Mutating a nanobody against a DUF899 domain-containing protein

The target was a DUF899 domain-containing protein: MTTHKVVSDQDWLAAHSAHLREEKQLTRQRDALFEKRRQLPWRRIGQDYRFHDAGGTVRLSELFEGRSQLVIKHFMFGPDWSEGCVGCSFEADHIGGALLHLLHHDVSFAAISRAPFERLEAFRRRMGWQFRWLSSAGNSFNRDFHVSFDDEDIVEGKVFYNYAWQPFVCEELSGFSVFYRDTQGEIFHTFSAFGRGAEELLGTYVLLDMTPNGRNETGPRQDLTDWVRLHDRYDSDDRVAADGRTEPAAGCCHEQTRR

The starting binder was this nanobody, numbered sequentially rather than by an antibody scheme: EVQLQESGGGLVQAGGSLRLSCAASGSTLGVQSTGWYRQAPGKQREVVAVILVGGRTVYVDSVKGRFTISRDNAKNTVYLQMNSLKPEDTAVYYCNVKFGVLRLLSEWGKGTLVTVSS

Co-folded model of the target and the binder:
């Protein structure tokens, strides 16, 4: 027996029709907000950052691949990590379905991480992802976009991330940054989203929010770390222990030691 | 819910050593860094040492060469070995774990007092 209210077809339709009006109001508010987002000022990127892939050095300007718009995922994968962040991997699992459509609609996509390229490529192959992933090892890209921090910041105990000063948490943090390249070849930074600001990418959450139980994140952190695994690790118990029996292969930054 | 319990504090003479332990109970899924902080009377809490997810360690200058942070994942415990203690090291020492995916959160232990007499 369900404890939920169960009603006639007519009463069901009336209640859901009334609710739909609130959904439409939110849609209109989001449309207006996105228009304001697109009117935000840009800043010019004067440094043509050099990244690394299998072919050698690739410049930021080359990542546009003849398109005018570029989305970069700041993927948490530090220089001495053995695998990528679970949360970033969960986000990356949602890119595959969008990638082809983006490329045919004047938007290129790449992931960028500080780990050596060989480690990124091995992990990309393991996870079955098809997007470009390049290393920022040796340059300042991650620090300039406030998704990595140096030892001085760590000792100070606070960092600038997600548009605010906040306590240090991890040497790598995640986000998305958007760029535009004009016909003269000038590159502009147009937008960045961090933390929950990038949450709408997560089709999994969109579907969960439609279900009766919602996200069902009832653990102590009330976010994806209560339940999400790397997609090849859901059948493993070694990532979910509080008593010290835990295999360190799970979790965003905690289990990213040498393997 | 992660709970942190510090132990190993106490009174020690200058030049002595202590080893602090921080035992974690509860889920460690999603922990991104673990560290030791300290707060002397009338002062702000400051970072002492941090062990990062990749295993690299970072220290405040005043303790470099004297303090060592280490982690035992099998015991779910982080240690702070404090050697060559000085009176200015007197403080309450706190263990801290930090989480961060969509929300950046931290949990603190209750603290353990270290008193270094001259």
């Amino acid at each position: 027996m369900t404890t939920h209210k169960v009603v006639s077809d007519q009463d069901w339709l009336a209640a859901h029709s009334a609710h739909l009006r609130e959904e439409k109001q939110l849609t209109r508010q989001r449309d207006a907000l996105f228009e304001k987002r697109r009117q935000l000022p840009w800043r010019r990127i004067g440094q043509d950052y050099r990244f690394h892939d299998a072919g050698g050095t690739v410049r930021l300007s080359e990542l546009f691949e003849g398109r005018s718009q570029l989305v970069i995922k700041h993927f948490m994968f530090g220089p001495d990590w053995s695998e990528g962040c679970v949360g970033c991997s969960f986000e990356a699992d949602h890119i595959g379905g969008a990638l082809l459509h983006l490329l045919h609609h004047d938007v290129s996509f790449a992931a960028i991480s500080r780990a050596p390229f060989e480690r990124l490529e091995a992990f990309r192959r393991r996870m079955g992802w098809q997007f470009r992933w390049l290393s920022s090892a040796g340059n300042s890209f991650n620090r300039d976009f406030h998704v990595s921090f140096d030892d001085e910041d760590i000792v100070e105990g606070k960092v600038f991330y997600n548009y605010a000063w906040q306590p240090f948490v991890c040497e790598e943090l995640s986000g998305f940054s958007v760029f535009y390249r004009d016909t003269q070849g000038e590159i502009f930074h147009t937008f960045s989203a961090f933390g929950r600001g990038a949450e709408e990418l997560l089709g999994t959450y969109v579907l969960l929010d439609m279900t009766p139980n919602g996200r069902n994140e009832t653990g102590p952190r009330q976010d994806l770390t209560d339940w999400v695994r790397l997609h090849d690790r859901y059948d493993s118990d070694d990532r979910v222990a509080a008593d010290g029996r835990t295999e360190p292969a799970a979790g965003c930054c905690h289990e990213q030691t040498r393997r | 819910e992660v709970q942190l319990q510090e132990s190993g504090g106490g009174l020690v003479q200058a030049g002595g050593s202590l080893r602090l332990s921080c035992a974690a109970s509860g889920s460690t899924l999603g922990v991104q860094s673990t560290g030791w902080y300290r707060q002397a009377p009338g002062k702000q809490r400051e970072v002492v040492a941090v062990i990062l997810v990749g295993g690299r360690t970072v220290y405040v200058d005043s303790v470099k060469g004297r303090f060592t942070i280490s982690r035992d994942n099998a015991k779910n415990t982080v240690y702070l070995q404090m050697n060559s203690l000085k009176p200015e090291d007197t403080a309450v020492y706190y263990c801290n774990v930090k989480f961060g995916v969509l929300r950046l959160l931290s949990e603190w232990g209750k603290g353990t007092l270290v008193t270094v007499s001259s």

All structures and effects on binding described here were computed predictions, not laboratory measurements.

The first design was G54E/L102F. The binder's G54, in CDR2, only grazed target D80, W81 and E171, while its L102, in CDR3, rested against target G195 and L224. The predicted consequence for complex formation was a large loss. No reliable binding arrangement emerged, so there were no contacts to explain it.

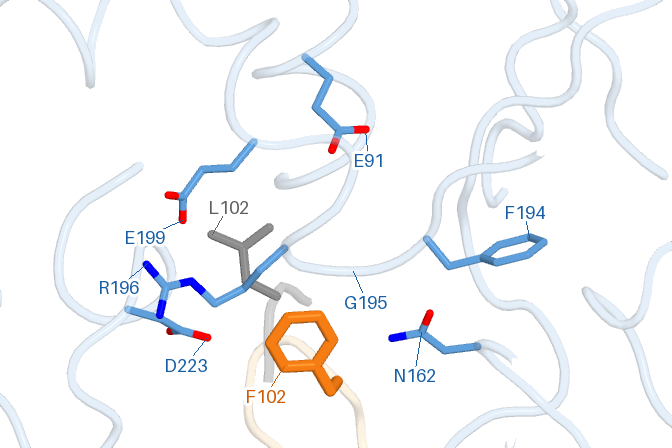
L102F overlaid on the earlier pose, with the old side chain gray, the new one orange, and target residues including E91, G195 and R196 blue. Here and below, any dashes link polar atoms that lie close in one sampled model; the text goes by what most predictions agree on, which may be fewer bonds.

L102Y/S106T changed the same leucine along with S106, a CDR3 residue without a lasting target contact. The pair was expected to raise affinity and became the running best. In a shifted pose, Y102 kept the leucine's partners, reached target R196 and L202, and hydrogen-bonded to target E91. Binder R103 gained hydrogen bonds to target Q222 and D223, though binder L104 left target Y161. Tyrosine's broad ring and polar tip plausibly suited this mixed site, but neither mutation was tested alone.

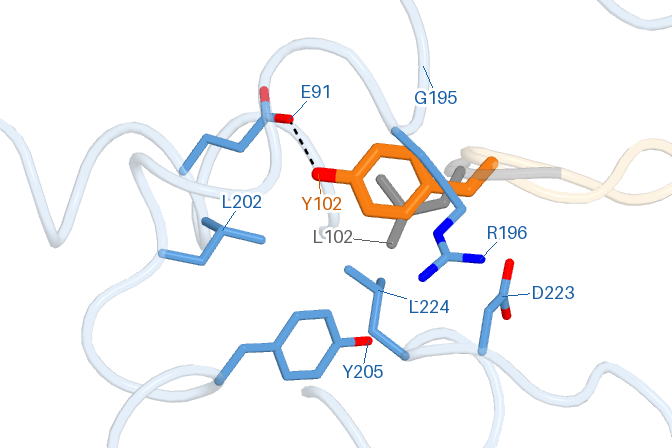
L102Y among target E91, G195, R196, L202 and L224.

G54P/F99T replaced the CDR2 glycine and CDR3's F99, which lay against target R221. Predicted affinity fell far below that of the running best, and the binder could not be placed with confidence. Proline may have constrained CDR2, and threonine lacks a flat ring to lay against arginine.

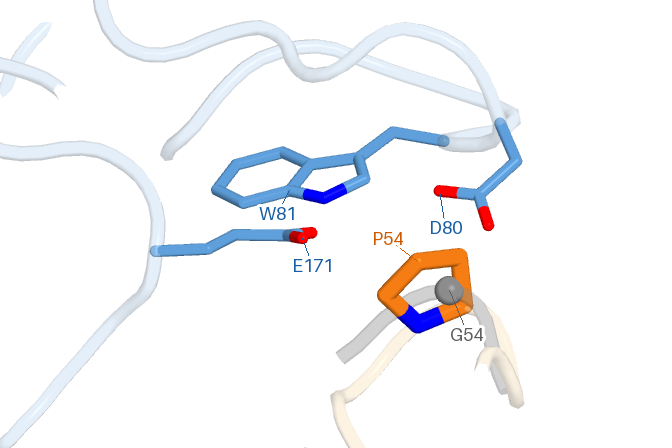
G54P overlaid on the earlier pose, near target D80, W81 and E171.

L52Y/F99N again removed that ring, and enlarged CDR2's L52, which touched target F168 and E171. Modelled binding after these mutations was sharply reduced, with no dependable pose. Crowding at binder position 52 or lost packing at 99 could have been responsible.

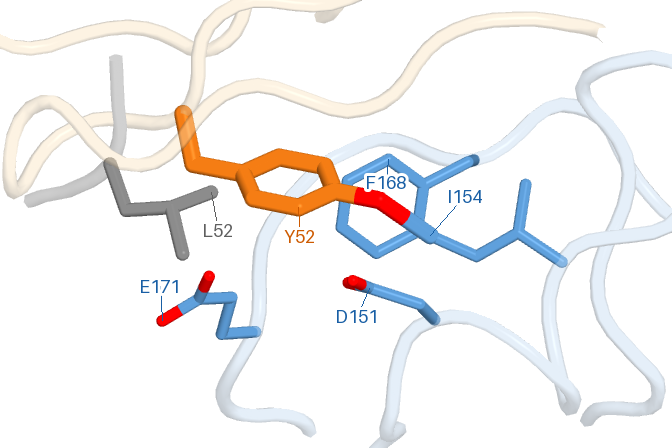
L52Y beside target D151, I154, F168 and E171.

G54S/V101I slightly enlarged both the glycine and CDR3's V101, which contacted target G87 and T225. With this pair, engagement with the target was predicted to be badly impaired. The binder moved: I101 met target A242 and D243, binder V53 left target W81, and Y102 lost its bond to target E91. Apparently at least one of the two positions tolerated little change.

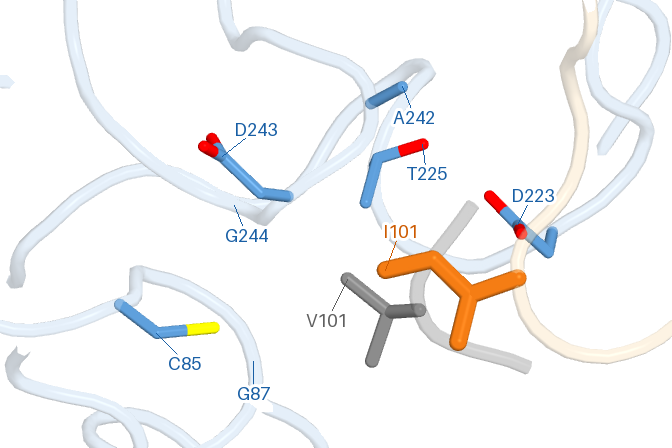
V101I with target G87, T225, A242 and D243.

G54N/Y102W altered the glycine and the tyrosine bonded to target E91. The computed effect on complex formation was a heavy loss. N54 hydrogen-bonded to target D80 and W102 lay against target G87, D223 and L224, but the pose shifted, costing CDR2 contacts with target W81 and E171. Tryptophan is bulkier than tyrosine and lacks its hydroxyl, which may have contributed.

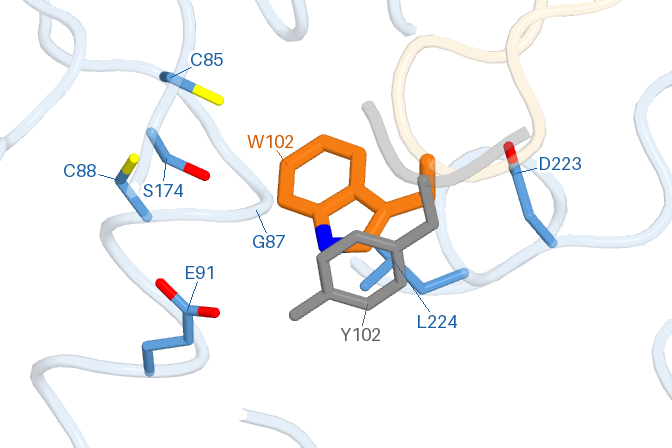
Y102W with target G87, E91, D223 and L224.

L52Y/Y102T put a ring in place of the leucine beside target F168 and E171, and removed the ring beside target G195 and R196. These mutations were expected to lower affinity greatly, and gave no trustworthy pose. Threonine has a hydroxyl but was probably too short to stand in for tyrosine, although L52Y could also have been the cause.

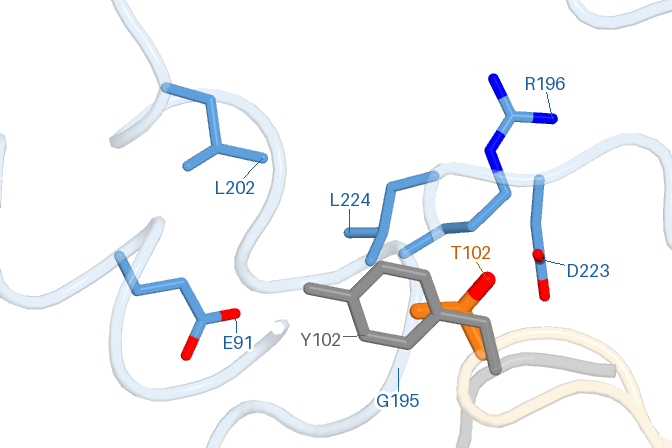
Y102T with target E91, G195, R196 and L224.

S33Q/Y102W changed the same tyrosine and CDR1's S33, which hydrogen-bonded to the backbone of target V169. This variant's predicted affinity dropped steeply relative to the running best. Its placement was too uncertain to show why.

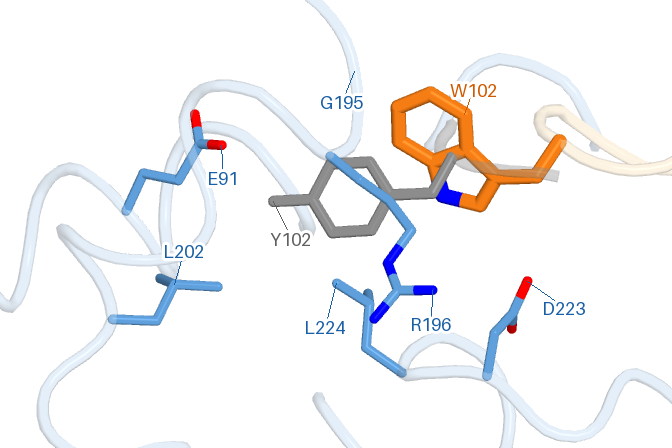
Y102W with target E91, R196, L202 and L224.

K98N/V101S changed two CDR3 residues. K98 had touched target F168 and V169 and hydrogen-bonded to the F168 backbone, while V101 sat against target G87 and T225. Predicted binding improved, and this became the running best, with L102Y/S106T retained. N98 kept contact with target V169, while S101 touched target L224 and used its backbone to hydrogen-bond to target D223. Binder L104 regained target Y161. The smaller side chains may have let the loop settle better, though their separate contributions were unknown.

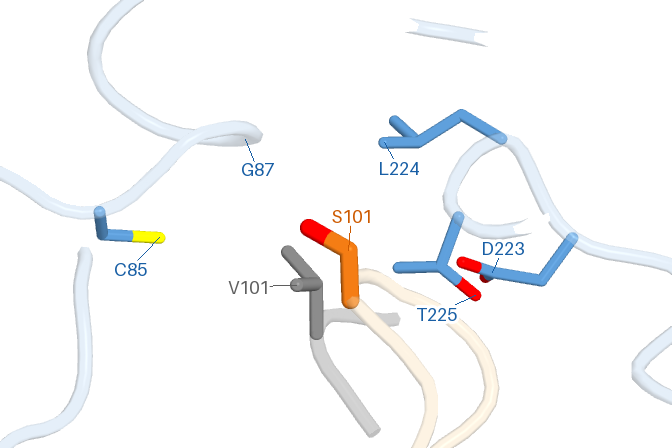
V101S near target G87, D223, L224 and T225.

S33P/V53I replaced the serine bonded to target V169 and CDR2's V53, which touched target W81 and E171 and bonded to E171 through its own backbone. With these mutations, engagement was predicted to be roughly preserved, and the running best stood. P33 lost the serine's hydrogen bond, but both new residues touched target C170, I53 kept the valine's contacts, and binder N98 bonded to the backbone of target V169. The gains may have offset the loss.

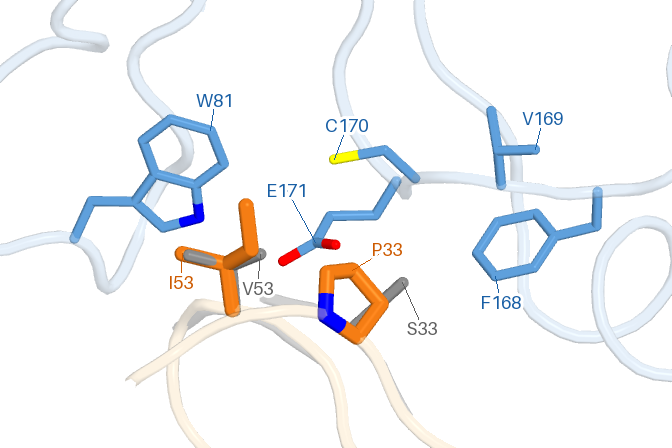
S33P and V53I beside target W81, V169, C170 and E171.

L29I/V53I changed that valine again, along with CDR1's L29, which had no persistent target contact. The pair made little difference to modelled complex formation and was not kept. I29 likewise found no steady partner and I53 reproduced the valine's contacts, suggesting that the extra carbon fitted but added little.

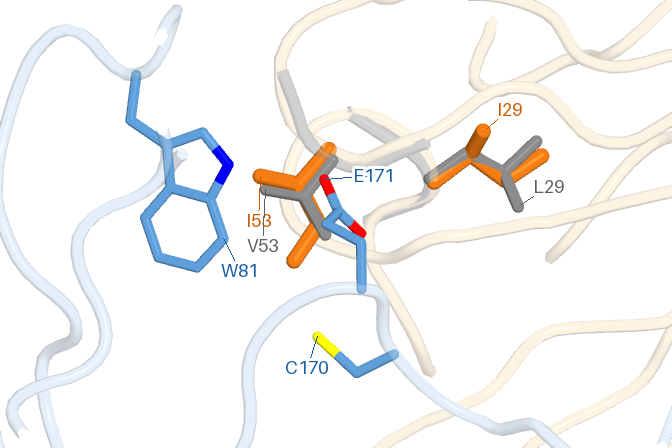
L29I and V53I, with target W81, C170 and E171.

S27K/G54P changed CDR1's S27, which brushed target R221, and G54, whose backbone by now hydrogen-bonded to target E171. The mutations were expected to lower affinity severely. In an altered pose, K27 skimmed target P220, P54 met target R245, and binder V53 lost target W81 and its bond to E171. Proline has no backbone NH to donate, but serine and asparagine do and had also accompanied losses, so glycine's size or flexibility seemed the broader explanation.

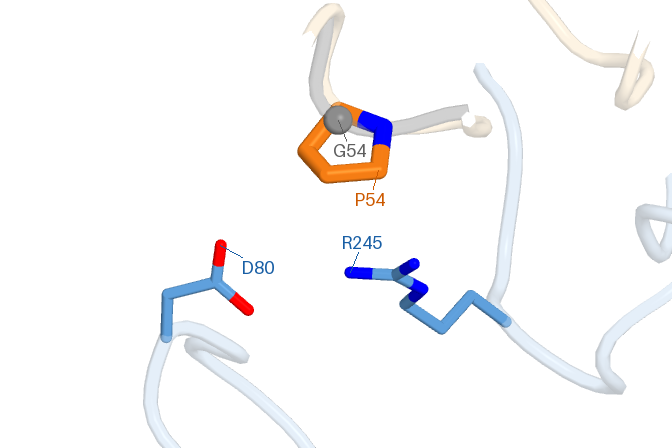
G54P with target D80 and R245, the old binder overlaid on the new pose.

V50A/Y102R shortened CDR2's V50, which touched target I154, and replaced the tyrosine, now nestled among target E91, G195, R196, E199, L202, Y205 and L224. Computed affinity decreased greatly relative to the running best. A50 hardly reached target I154. R102 formed salt bridges with target E199 and E217 and a hydrogen bond to Y205, but lacked the E91 bond and sat near the target's positive R196 and R215. Repulsion and lost packing may have outweighed the new bonds.

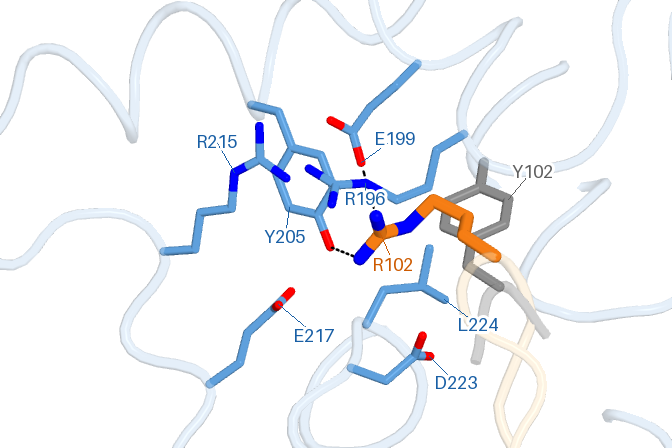
Y102R among target R196, E199, Y205, R215 and E217.

S27V/G54R replaced the serine near target R221 and the glycine bonded to target E171. Predicted binding afterwards was reduced. V27 made no stable contact, while R54 formed salt bridges with target D243 and E247, close to the like-charged R245. The binder shifted, losing the bond from S33 to target V169 and the contact of V53 with target W81. The new bridges perhaps compensated only in part.

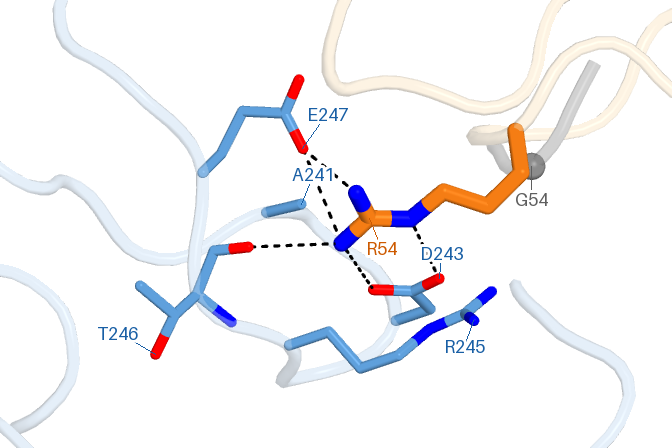
G54R with target D243, R245 and E247, the old binder overlaid on the new pose.

L52S/G54N changed that glycine and the leucine lying against target I154, F168 and E171. The predicted result for complex formation was a large loss. Both new residues made only glancing contact, and binder V53 came away from target W81 and E171 as the pose moved. Serine probably could not cover the nonpolar patch that leucine had, though losing the glycine might have sufficed.

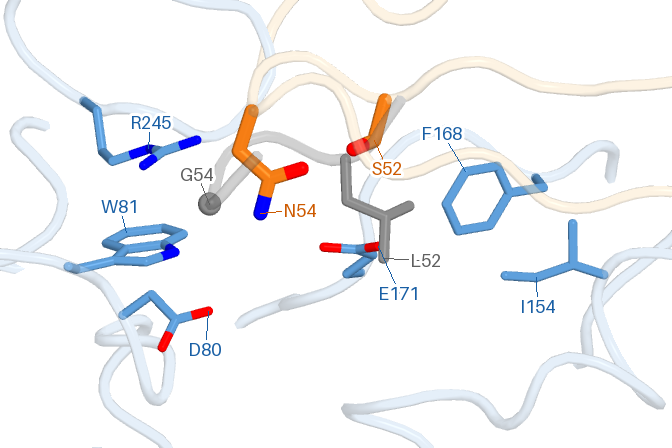
L52S and G54N with target W81, I154, F168 and E171.

S33Q/G54L enlarged the serine bonded to target V169 and the glycine bonded to target E171. This pair was expected to weaken affinity greatly. Q33 kept the serine's bond, but the binder moved, L54 met target R245, and V53 again parted from target W81 and E171. That pointed to disruption of CDR2, without proving it.

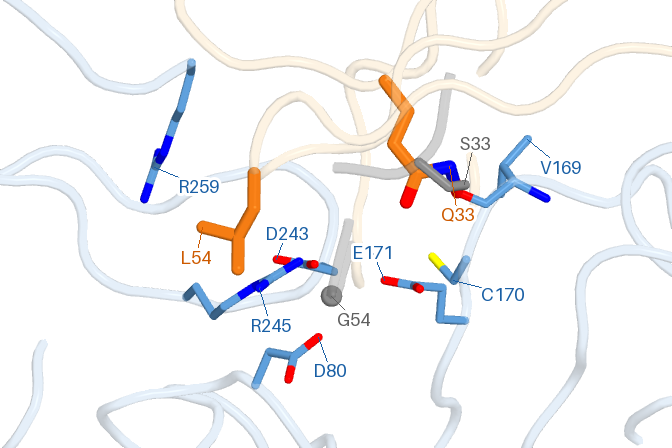
S33Q and G54L with target V169, E171 and R245.

The best design overall was K98N/V101S/L102Y/S106T, predicted to bind far better than the start, with moderate confidence in its interface: EVQLQESGGGLVQAGGSLRLSCAASGSTLGVQSTGWYRQAPGKQREVVAVILVGGRTVYVDSVKGRFTISRDNAKNTVYLQMNSLKPEDTAVYYCNVNFGSYRLLTEWGKGTLVTVSS

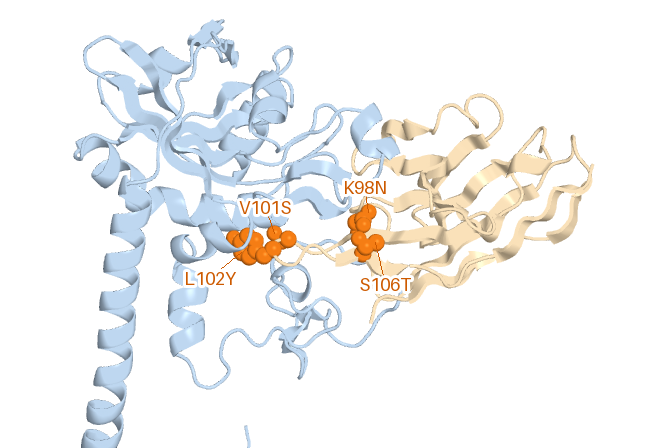
The final complex, with the target pale blue, the binder pale orange and the side chains that differ from the start as orange spheres.

The predictions favored a binder that held this target mainly through CDR2 and CDR3. In CDR3 they favored tyrosine at 102, lying among target G195, R196, L202 and L224 and hydrogen-bonding to E91. The compact polar pair N98 and S101 went well with it, alongside F99 against target R221, R103 bonded to target Q222 and D223, and L104 against target Y161 and V169.

In CDR2, the favored design kept nonpolar V50, L52 and V58 around target I154, a salt bridge from R56 to target D151, and a branched nonpolar residue at 53 against target W81, where isoleucine appeared as acceptable as valine. Glycine at 54 seemed to let the loop's backbone hold target E171.

The predictions argued against replacing G54, putting phenylalanine, tryptophan, threonine or arginine at 102, swapping L52 for tyrosine or serine, or making F99 small and polar, although each of these came with a second mutation. They also favored keeping the established contacts over gaining salt bridges at their expense.